# Designing a minibinder for a Balneolaceae sigma factor

The target is an ECF-subfamily RNA polymerase sigma-70 factor from Balneolaceae, or possibly one domain of it. The site is a largely helical surface in its C-terminal half, and the binder has 79 residues in three helices.

Target sequence: MESATNEERTDRENRWVEEIREGRKEGFEALYRFYYPRLCQFVFRYVKSKATAEDVVHNVFHKVWKNRKGLKANGKLRAYLYTAVRNESFKHLNQRKRDAFAELDDLTFLESREVSPEEEINGKEFKQAVQTAIDKLPDRRRDVFLMSREDHLTYREIAEVLGISIKTVETQISRSLKHLRQELSHFISSEGISI

Starting binder: DDDDETEEEREERIQKFFDMMDEALEALASLKKDPKEALKLLIKLFLKFLDMMGNQDESGAEEFEEDIKEFMAAMEKLQ

The two are predicted to dock like this:
């Protein structure tokens, strides 16, 4: 099934918000069922722990239910949820930095080396090359790119989550794609792939 | 410019192409055989995808969609 249009998502989410504001658990359960796995995947990119990601998302949903009378059926629920879990994620990350000063982020290069003989490259290696190119993006640009690609947020939603202009989102996406093209062109040349 | 699409519809089309490219990458990565020609085609498709999205030039969008569908059909035959 193809993804719903933005208007269809907004209508569905507005119905959930109205049910939640009225105290009807059915709307909350539908919202939770739809967003829980998506938000956990998003949070995992920051906290790198399934247990922590689940805690972050549960805390946000608890706050959504507790403060349900303040919810608005205005088409911004998705941006609100992603903003809330992102803020909660940074709260955990800041606490983690204070608690673990011996983070192994010194300048030692601890990366897996691939022995790349002249043999055939496969789809897994190409997919890894794409991921490696994404990992080389500056942190902020990578956030914008992944919110668009992985979380399927609209540019407007990304702008709201990050507190930046839509123009900035567009520029960051364009630069990300040009970066990926350059990195993959280098990968193709270094692997001897003729295209 | 024949682009009377809303910005929202354009963004949704781009997301659709992301999804199609992700499916193609996963299909290729799951093959046990090393079909060199399939990899070359996927790389060409991925570079075309990056060019279209990076330059916001949708003149090749219909051709790209046909090409990725043909790729996926070919991957099904290799299963």
């Amino acid at each position: 099934m193809e993804s719903a249009t933005n208007e269809e998502r907004t209508d569905r989410e507005n119905r959930w918000v109205e049910e939640i504001r009225e105290g009807r658990k059915e709307g909350f359960e539908a919202l939770y069922r739809f967003y829980y796995p998506r938000l956990c995947q998003f949070v995992f990119r920051y906290v790198k722990s399934k247990a922590t990601a689940e805690d972050v998302v549960h805390n946000v949903f608890h706050k959504v239910w507790k403060n349900r009378k303040g919810l608005k059926a205005n088409g911004k629920l998705r941006a609100y949820l992603y903003t809330a879990v992102r803020n909660e994620s940074f709260k955990h990350l800041n606490q983690r930095k204070r608690d673990a000063f011996a983070e192994l982020d010194d300048l030692t290069f601890l990366e897996s080396r691939e022995v790349s003989p002249e043999e055939e490259i496969n789809g897994k290696e190409f997919k890894q090359a794409v991921q490696t190119a994404i990992d080389k993006l500056p942190d902020r640009r990578r956030d914008v790119f992944l919110m668009s690609r992985e979380d399927h947020l609209t540019y407007r939603e990304i702008a709201e989550v990050l507190g930046i202009s839509i123009k900035t989102v567009e520029t960051q996406i364009s630069r990300s794609l040009k970066h990926l093209r350059q990195e993959l062109s280098h990968f193709i040349s270094s692997e001897g792939i003729s295209i | 410019d024949d682009d009377d699409e809303t910005e929202e519809e354009r963004e949704e089309r781009i997301q659709k192409f992301f999804d199609m490219m992700d499916e193609a990458l996963e299909a290729l990565a799951s093959l046990k055989k090393d079909p060199k020609e399939a990899l070359k085609l996927l790389i060409k498709l991925f570079l075309k995808f990056l060019d279209m999205m990076g330059n916001q030039d949708e003149s090749g969008a219909e051709e790209f969609e046909e090409d990725i569908k043909e790729f996926m059909a070919a991957m099904e035959k290799l299963q």

All structures and binding changes here are computational predictions, not observations. Each design modifies the incumbent, the best design so far, and is compared with it.

## Helix 2, its following loop and the helix 1 face

L39->F + Q56->E brings a large predicted loss in engagement of the target. Binder L39, in helix 2, packs against target I121, while loop residue Q56 grazes target E170. The variant has no reliable modelled pose. A bulky ring could crowd the first spot, or a new acid could repel E170.

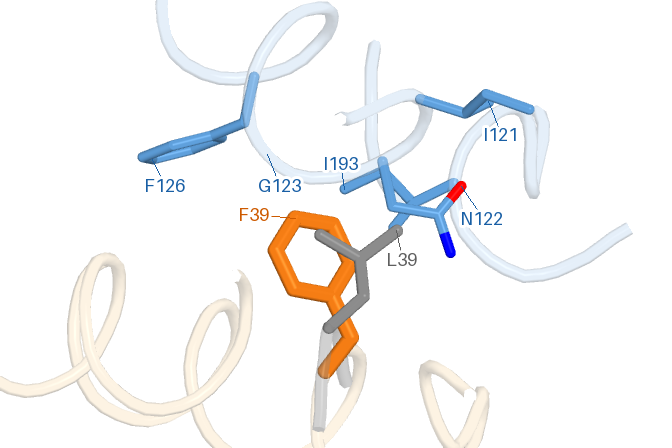
L39->F near target I121, N122 and F126, with the old side chain gray, the new one orange and target residues blue. Here and below, any dashes link polar atoms that lie close in one sampled model; the text goes by what most predictions agree on, which may be fewer bonds.

With Q15->W + N55->S, the interface is predicted to bind better. In helix 1, Q15 hydrogen-bonds to the backbone of target S148, whereas W15 only brushes S148 and L153. At the end of helix 2, S55 gives up a faint contact with target K178. Binder D34 gains contacts with target N122 and G123, but the gain has no clear source. Both substitutions carry forward.

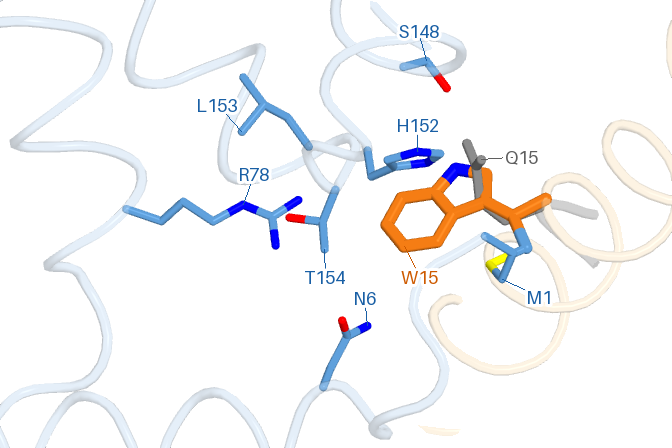
Q15->W beside target S148, H152 and L153.

E11->R + Q56->G tightens the predicted grip. In helix 1, R11 keeps the packing on target T154 and Y155, but loses a hydrogen bond to the Y155 backbone and nears the like-charged target R9. G56 no longer touches target E170. These contacts do not explain the gain, though glycine may ease the loop's turn. Both substitutions enter the incumbent, where W15 now lies against target F145, S148 and R149 and hydrogen-bonds to S148.

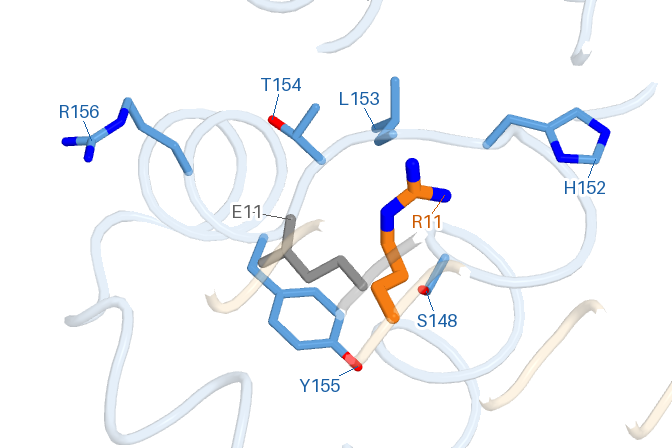
E11->R beside target T154, Y155 and R156.

## Helix 1 acids and the middle of helix 2

The predicted outcome of D19->N + L28->Y, both in helix 1, is a large loss. D19 forms a salt bridge with target R149, while neutral N19 merely skims H152. Y28 presses more closely than leucine on target G123. The binder shifts and W15 loses its packing on F145 and R149, so either the missing charge or the added bulk may unseat the helix.

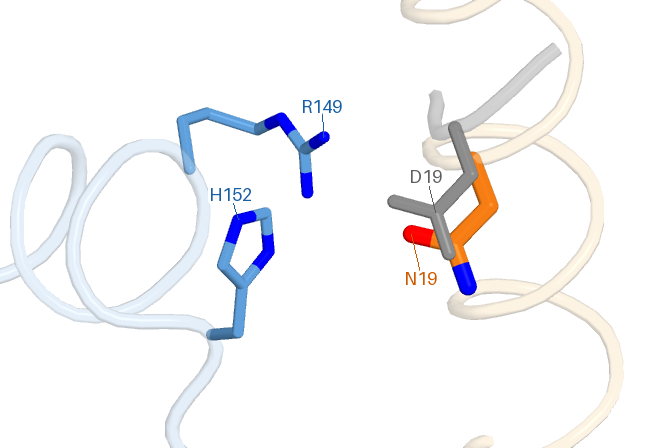
D19->N near target R149 and H152, with the old binder laid onto the new pose.

The D22->Y + L47->Y variant is predicted to bind worse. Helix 1 loses the salt bridge from D22 to target R149, and Y22 only grazes K127, V130 and Q131. In helix 2, L47 rests on target R181 and I188, and tyrosine also reaches S185 and I195. The pose moves, and the wider contact apparently fails to compensate.

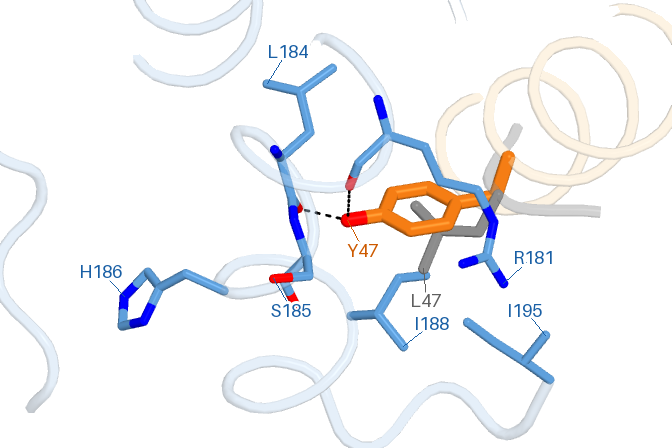
L47->Y among target R181, S185, I188 and I195.

I14->F + L47->G loosens the modelled grip. In helix 1, I14 packs on target L177, but F14 finds no lasting partner. G47 keeps only a trace of the contact with target R181 and I188, and the binder shifts. Both changes remove nonpolar packing, and glycine may also weaken helix 2.

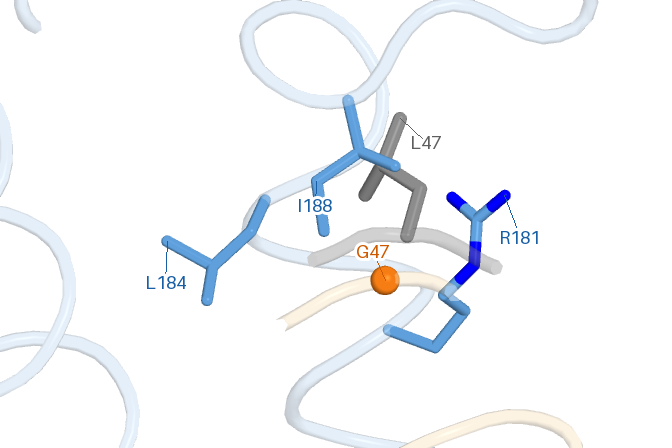
L47->G opposite target R181, L184 and I188.

## The target's tail and the Y155 edge

K40->E + D51->N, both in helix 2, leaves predicted engagement about unchanged, and the incumbent stays. E40 packs on target I193, where lysine only brushed the tail from I193 to I195. N51 still lies against target R181 but loses the salt bridge. That bridge seems dispensable, unless E40 offsets its loss.

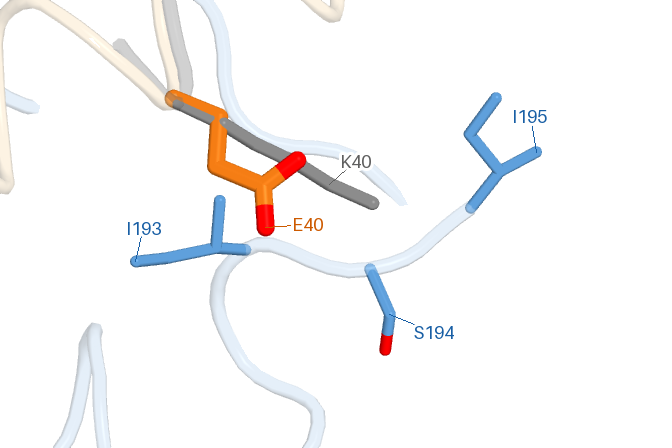
K40->E beside target I193, S194 and I195.

With R11->W + K44->R, the interface is expected to bind far worse. W11 keeps target Y155 and trades T154 for S148 and I173, while R44 in helix 2 packs on target I195 as lysine does. The contacts offer little explanation, although the large ring may fit poorly so near W15.

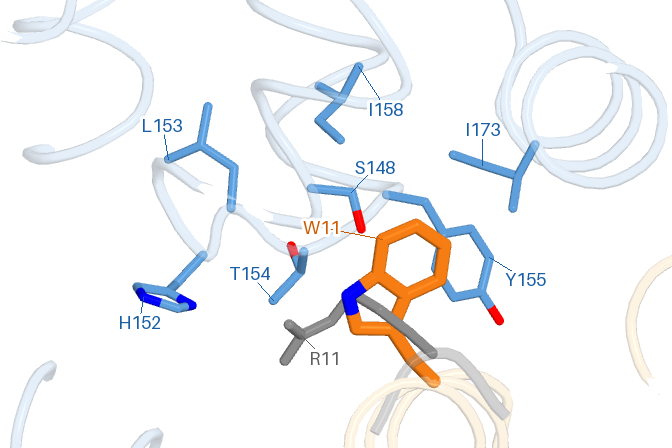
R11->W among target S148, Y155 and I173.

E8->K keeps the predicted grip about as it is, and is not retained. E8, early in helix 1, packs on target T154, while lysine makes no persistent contact. Neither that contact nor the negative charge appears to matter much.

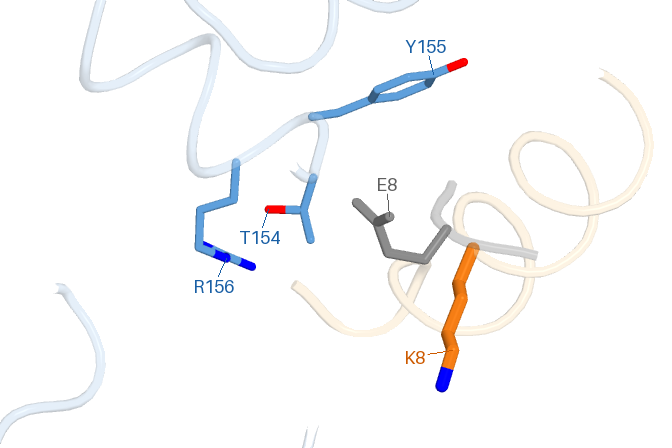
E8->K near target T154, Y155 and R156.

## The nonpolar face and its rim

W15->D + L50->V produces a large predicted loss, with no dependable pose. Aspartate removes the ring that covers target F145, S148 and R149. In helix 2, L50 sits among target L177, L180 and R181, where valine is shorter and less suited to a helix. Either change could hollow out the interface.

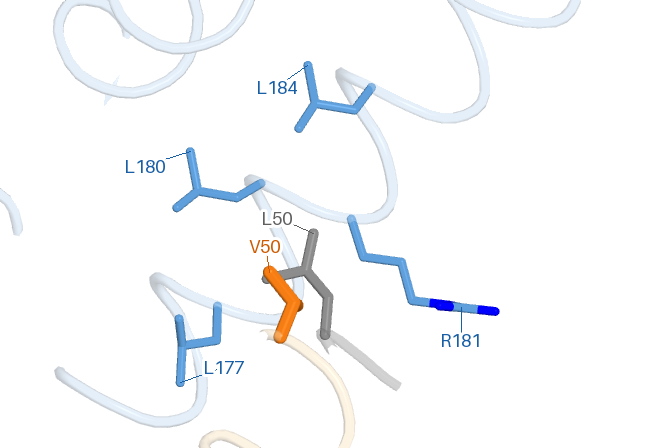
L50->V facing target L177, L180, R181 and L184.

The E8->K + L39->G variant is predicted to bind far worse, and its placement is uncertain. Since losing the E8 contact with target T154 is tolerated alone, L39->G is the likely cause. Glycine removes the side chain resting on target I121 and N122 and may destabilize helix 2.

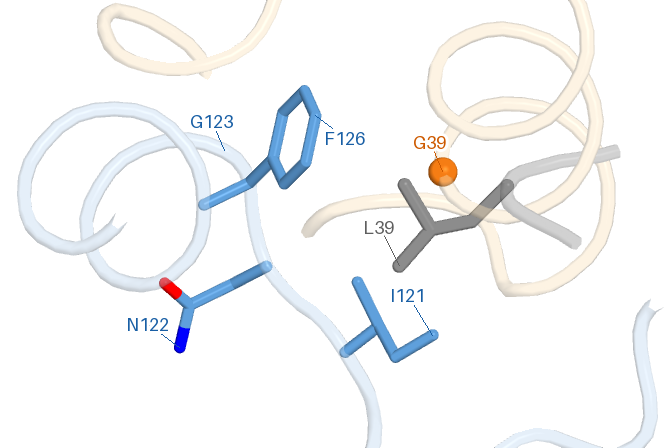
L39->G opposite target I121, N122, G123 and F126.

R11->E + W15->Q leaves the modelled grip roughly the same, so the incumbent holds. Both are starting residues. E11 recovers its hydrogen bond to the backbone of target Y155, and Q15 replaces ring packing with hydrogen bonds to target S148 and R149. This polar pair seems an equal alternative, which suggests that the retained S55 and G56 contribute to the earlier gains.

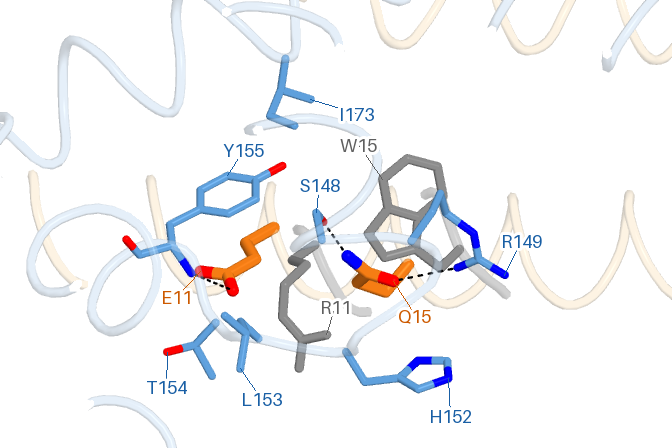
R11->E + W15->Q beside target S148, R149, T154 and Y155.

For D34->S + L50->H, the computed outcome is a large loss, and no trustworthy pose emerges. D34, in the loop before helix 2, lies near the like-charged target E120, so removing its charge looks harmless, though the loop's shape could suffer. The likelier problem is a polar histidine where leucine meets target L177, L180 and R181.

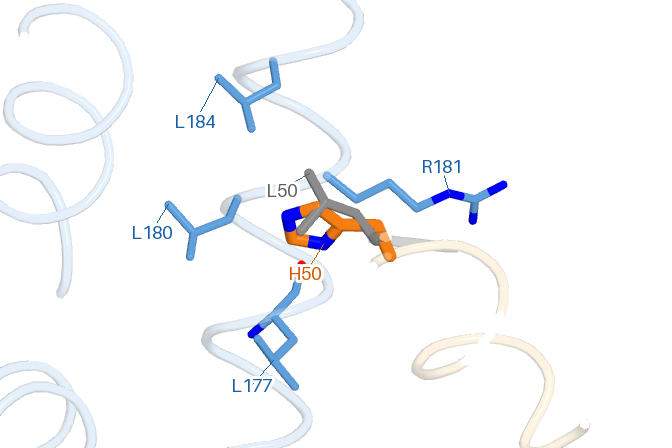
L50->H facing target L177, L180, R181 and L184.

With W15->R + L47->F, the interface is predicted to bind worse. R15 leaves target F145, S148 and R149 for H152, perhaps repelled by R149. F47 adds target L184, S185 and I195 to leucine's partners, while binder I43 loses target I188. Again, broader contact at position 47 comes without an overall gain.

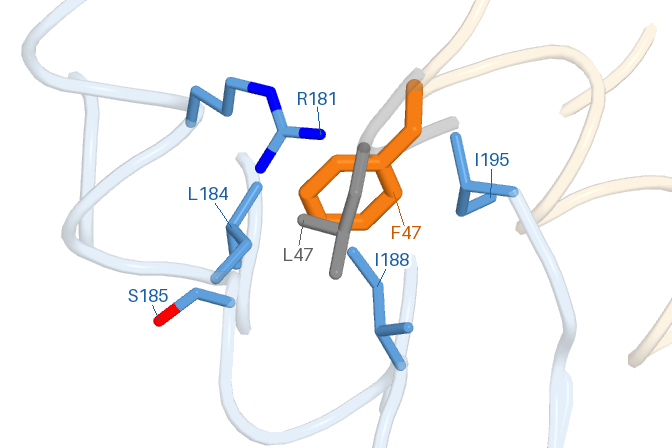
L47->F among target R181, L184, S185, I188 and I195.

## Helix 1 and the outlying helix 3

E8->Q + D22->T loosens the predicted grip. Q8 only skims target N6, T154 and Y155, while T22 loses the salt bridge to target R149 and finds no replacement. Because position 8 tolerates even charge reversal, the loss probably comes from position 22.

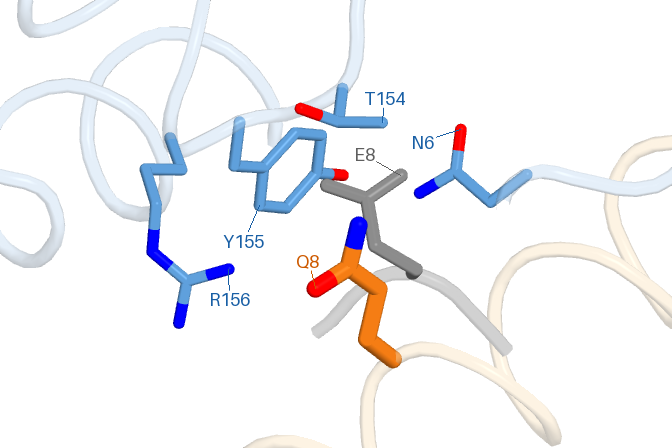
E8->Q near target N6, T154 and Y155.

W15->F alone causes a large predicted loss. Phenylalanine touches target S148 and H152, but gives up F145, R149 and the hydrogen bond to S148. Binder L50 also loses target L177. Tryptophan and glutamine can each donate a hydrogen bond to S148 and phenylalanine cannot, so a ring alone appears insufficient.

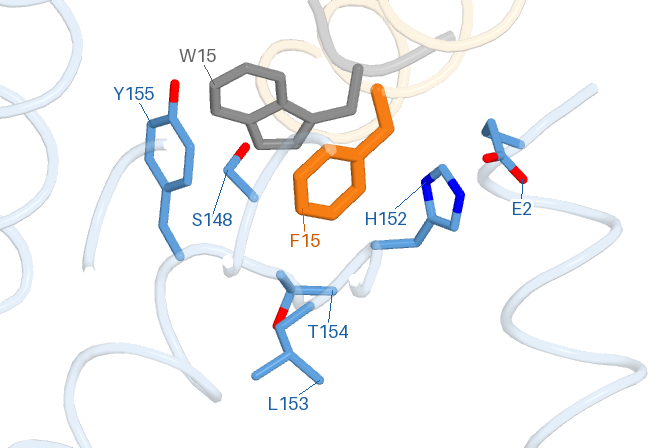
W15->F near target S148, H152 and L153, with the old binder laid onto the new pose.

The K69->D variant is predicted to bind better and becomes the incumbent. Neither side chain at this helix 3 position has a lasting target contact, so the effect is presumably indirect, perhaps through overall charge or helix arrangement. Binder F18 moves from target R149 to L177, K36 meets target E120, and L39 reaches target G123, while I43 and K44 lose target I188 and I195, respectively.

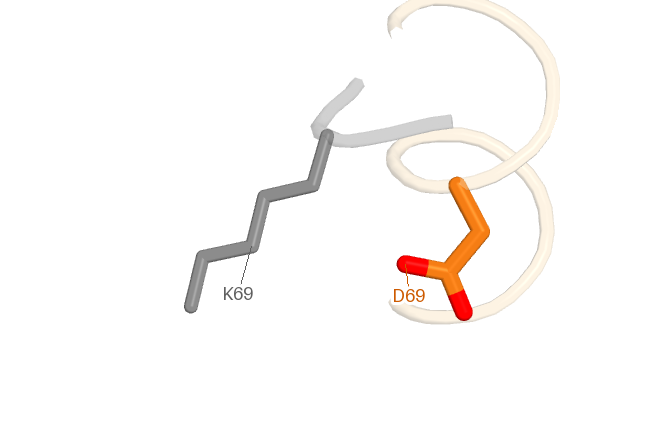
K69->D, with the old binder laid onto the new pose and no target residue close enough to draw.

## The whole interface

The best design carries E11->R + Q15->W + N55->S + Q56->G + K69->D. Its modelled interface is well defined, and it is predicted to bind far better than the start.

Final binder: DDDDETEEERRERIWKFFDMMDEALEALASLKKDPKEALKLLIKLFLKFLDMMGSGDESGAEEFEEDIDEFMAAMEKLQ

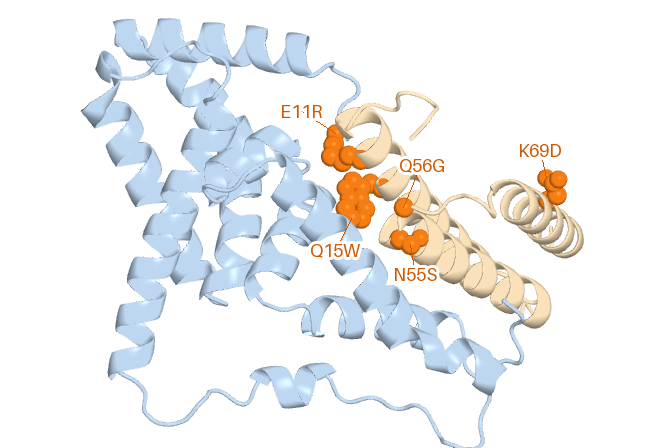
The final complex, with the target pale blue, the binder pale orange and side chains that differ from the start as orange spheres.

## What the target wants

The predictions favor a continuous nonpolar face on helices 1 and 2. Binder I14, F18, L50 and M53 gather around target L177, while L25, I43 and F46 cover target F126, although most of these are never varied. Leucine is the best-supported choice at 39, 47 and 50. Every design that shrinks these side chains or puts a ring there fares worse, always alongside a second substitution.

At the rim, the predictions favor aspartates at binder 19 and 22, facing target R149, and a hydrogen-bond donor at 15 that reaches target S148. Either W15 with R11 or Q15 with E11 serves. Phenylalanine at 15 is the clearest thing to avoid, and aspartate or arginine there, or tryptophan at 11, appear only in weaker designs.

Binder position 8 is permissive, and 40 and 51 tolerate a joint change in charge. S55, G56 and D69 are worth keeping despite their lack of target contact. Extra bulk added simply to touch more of this target is not favored.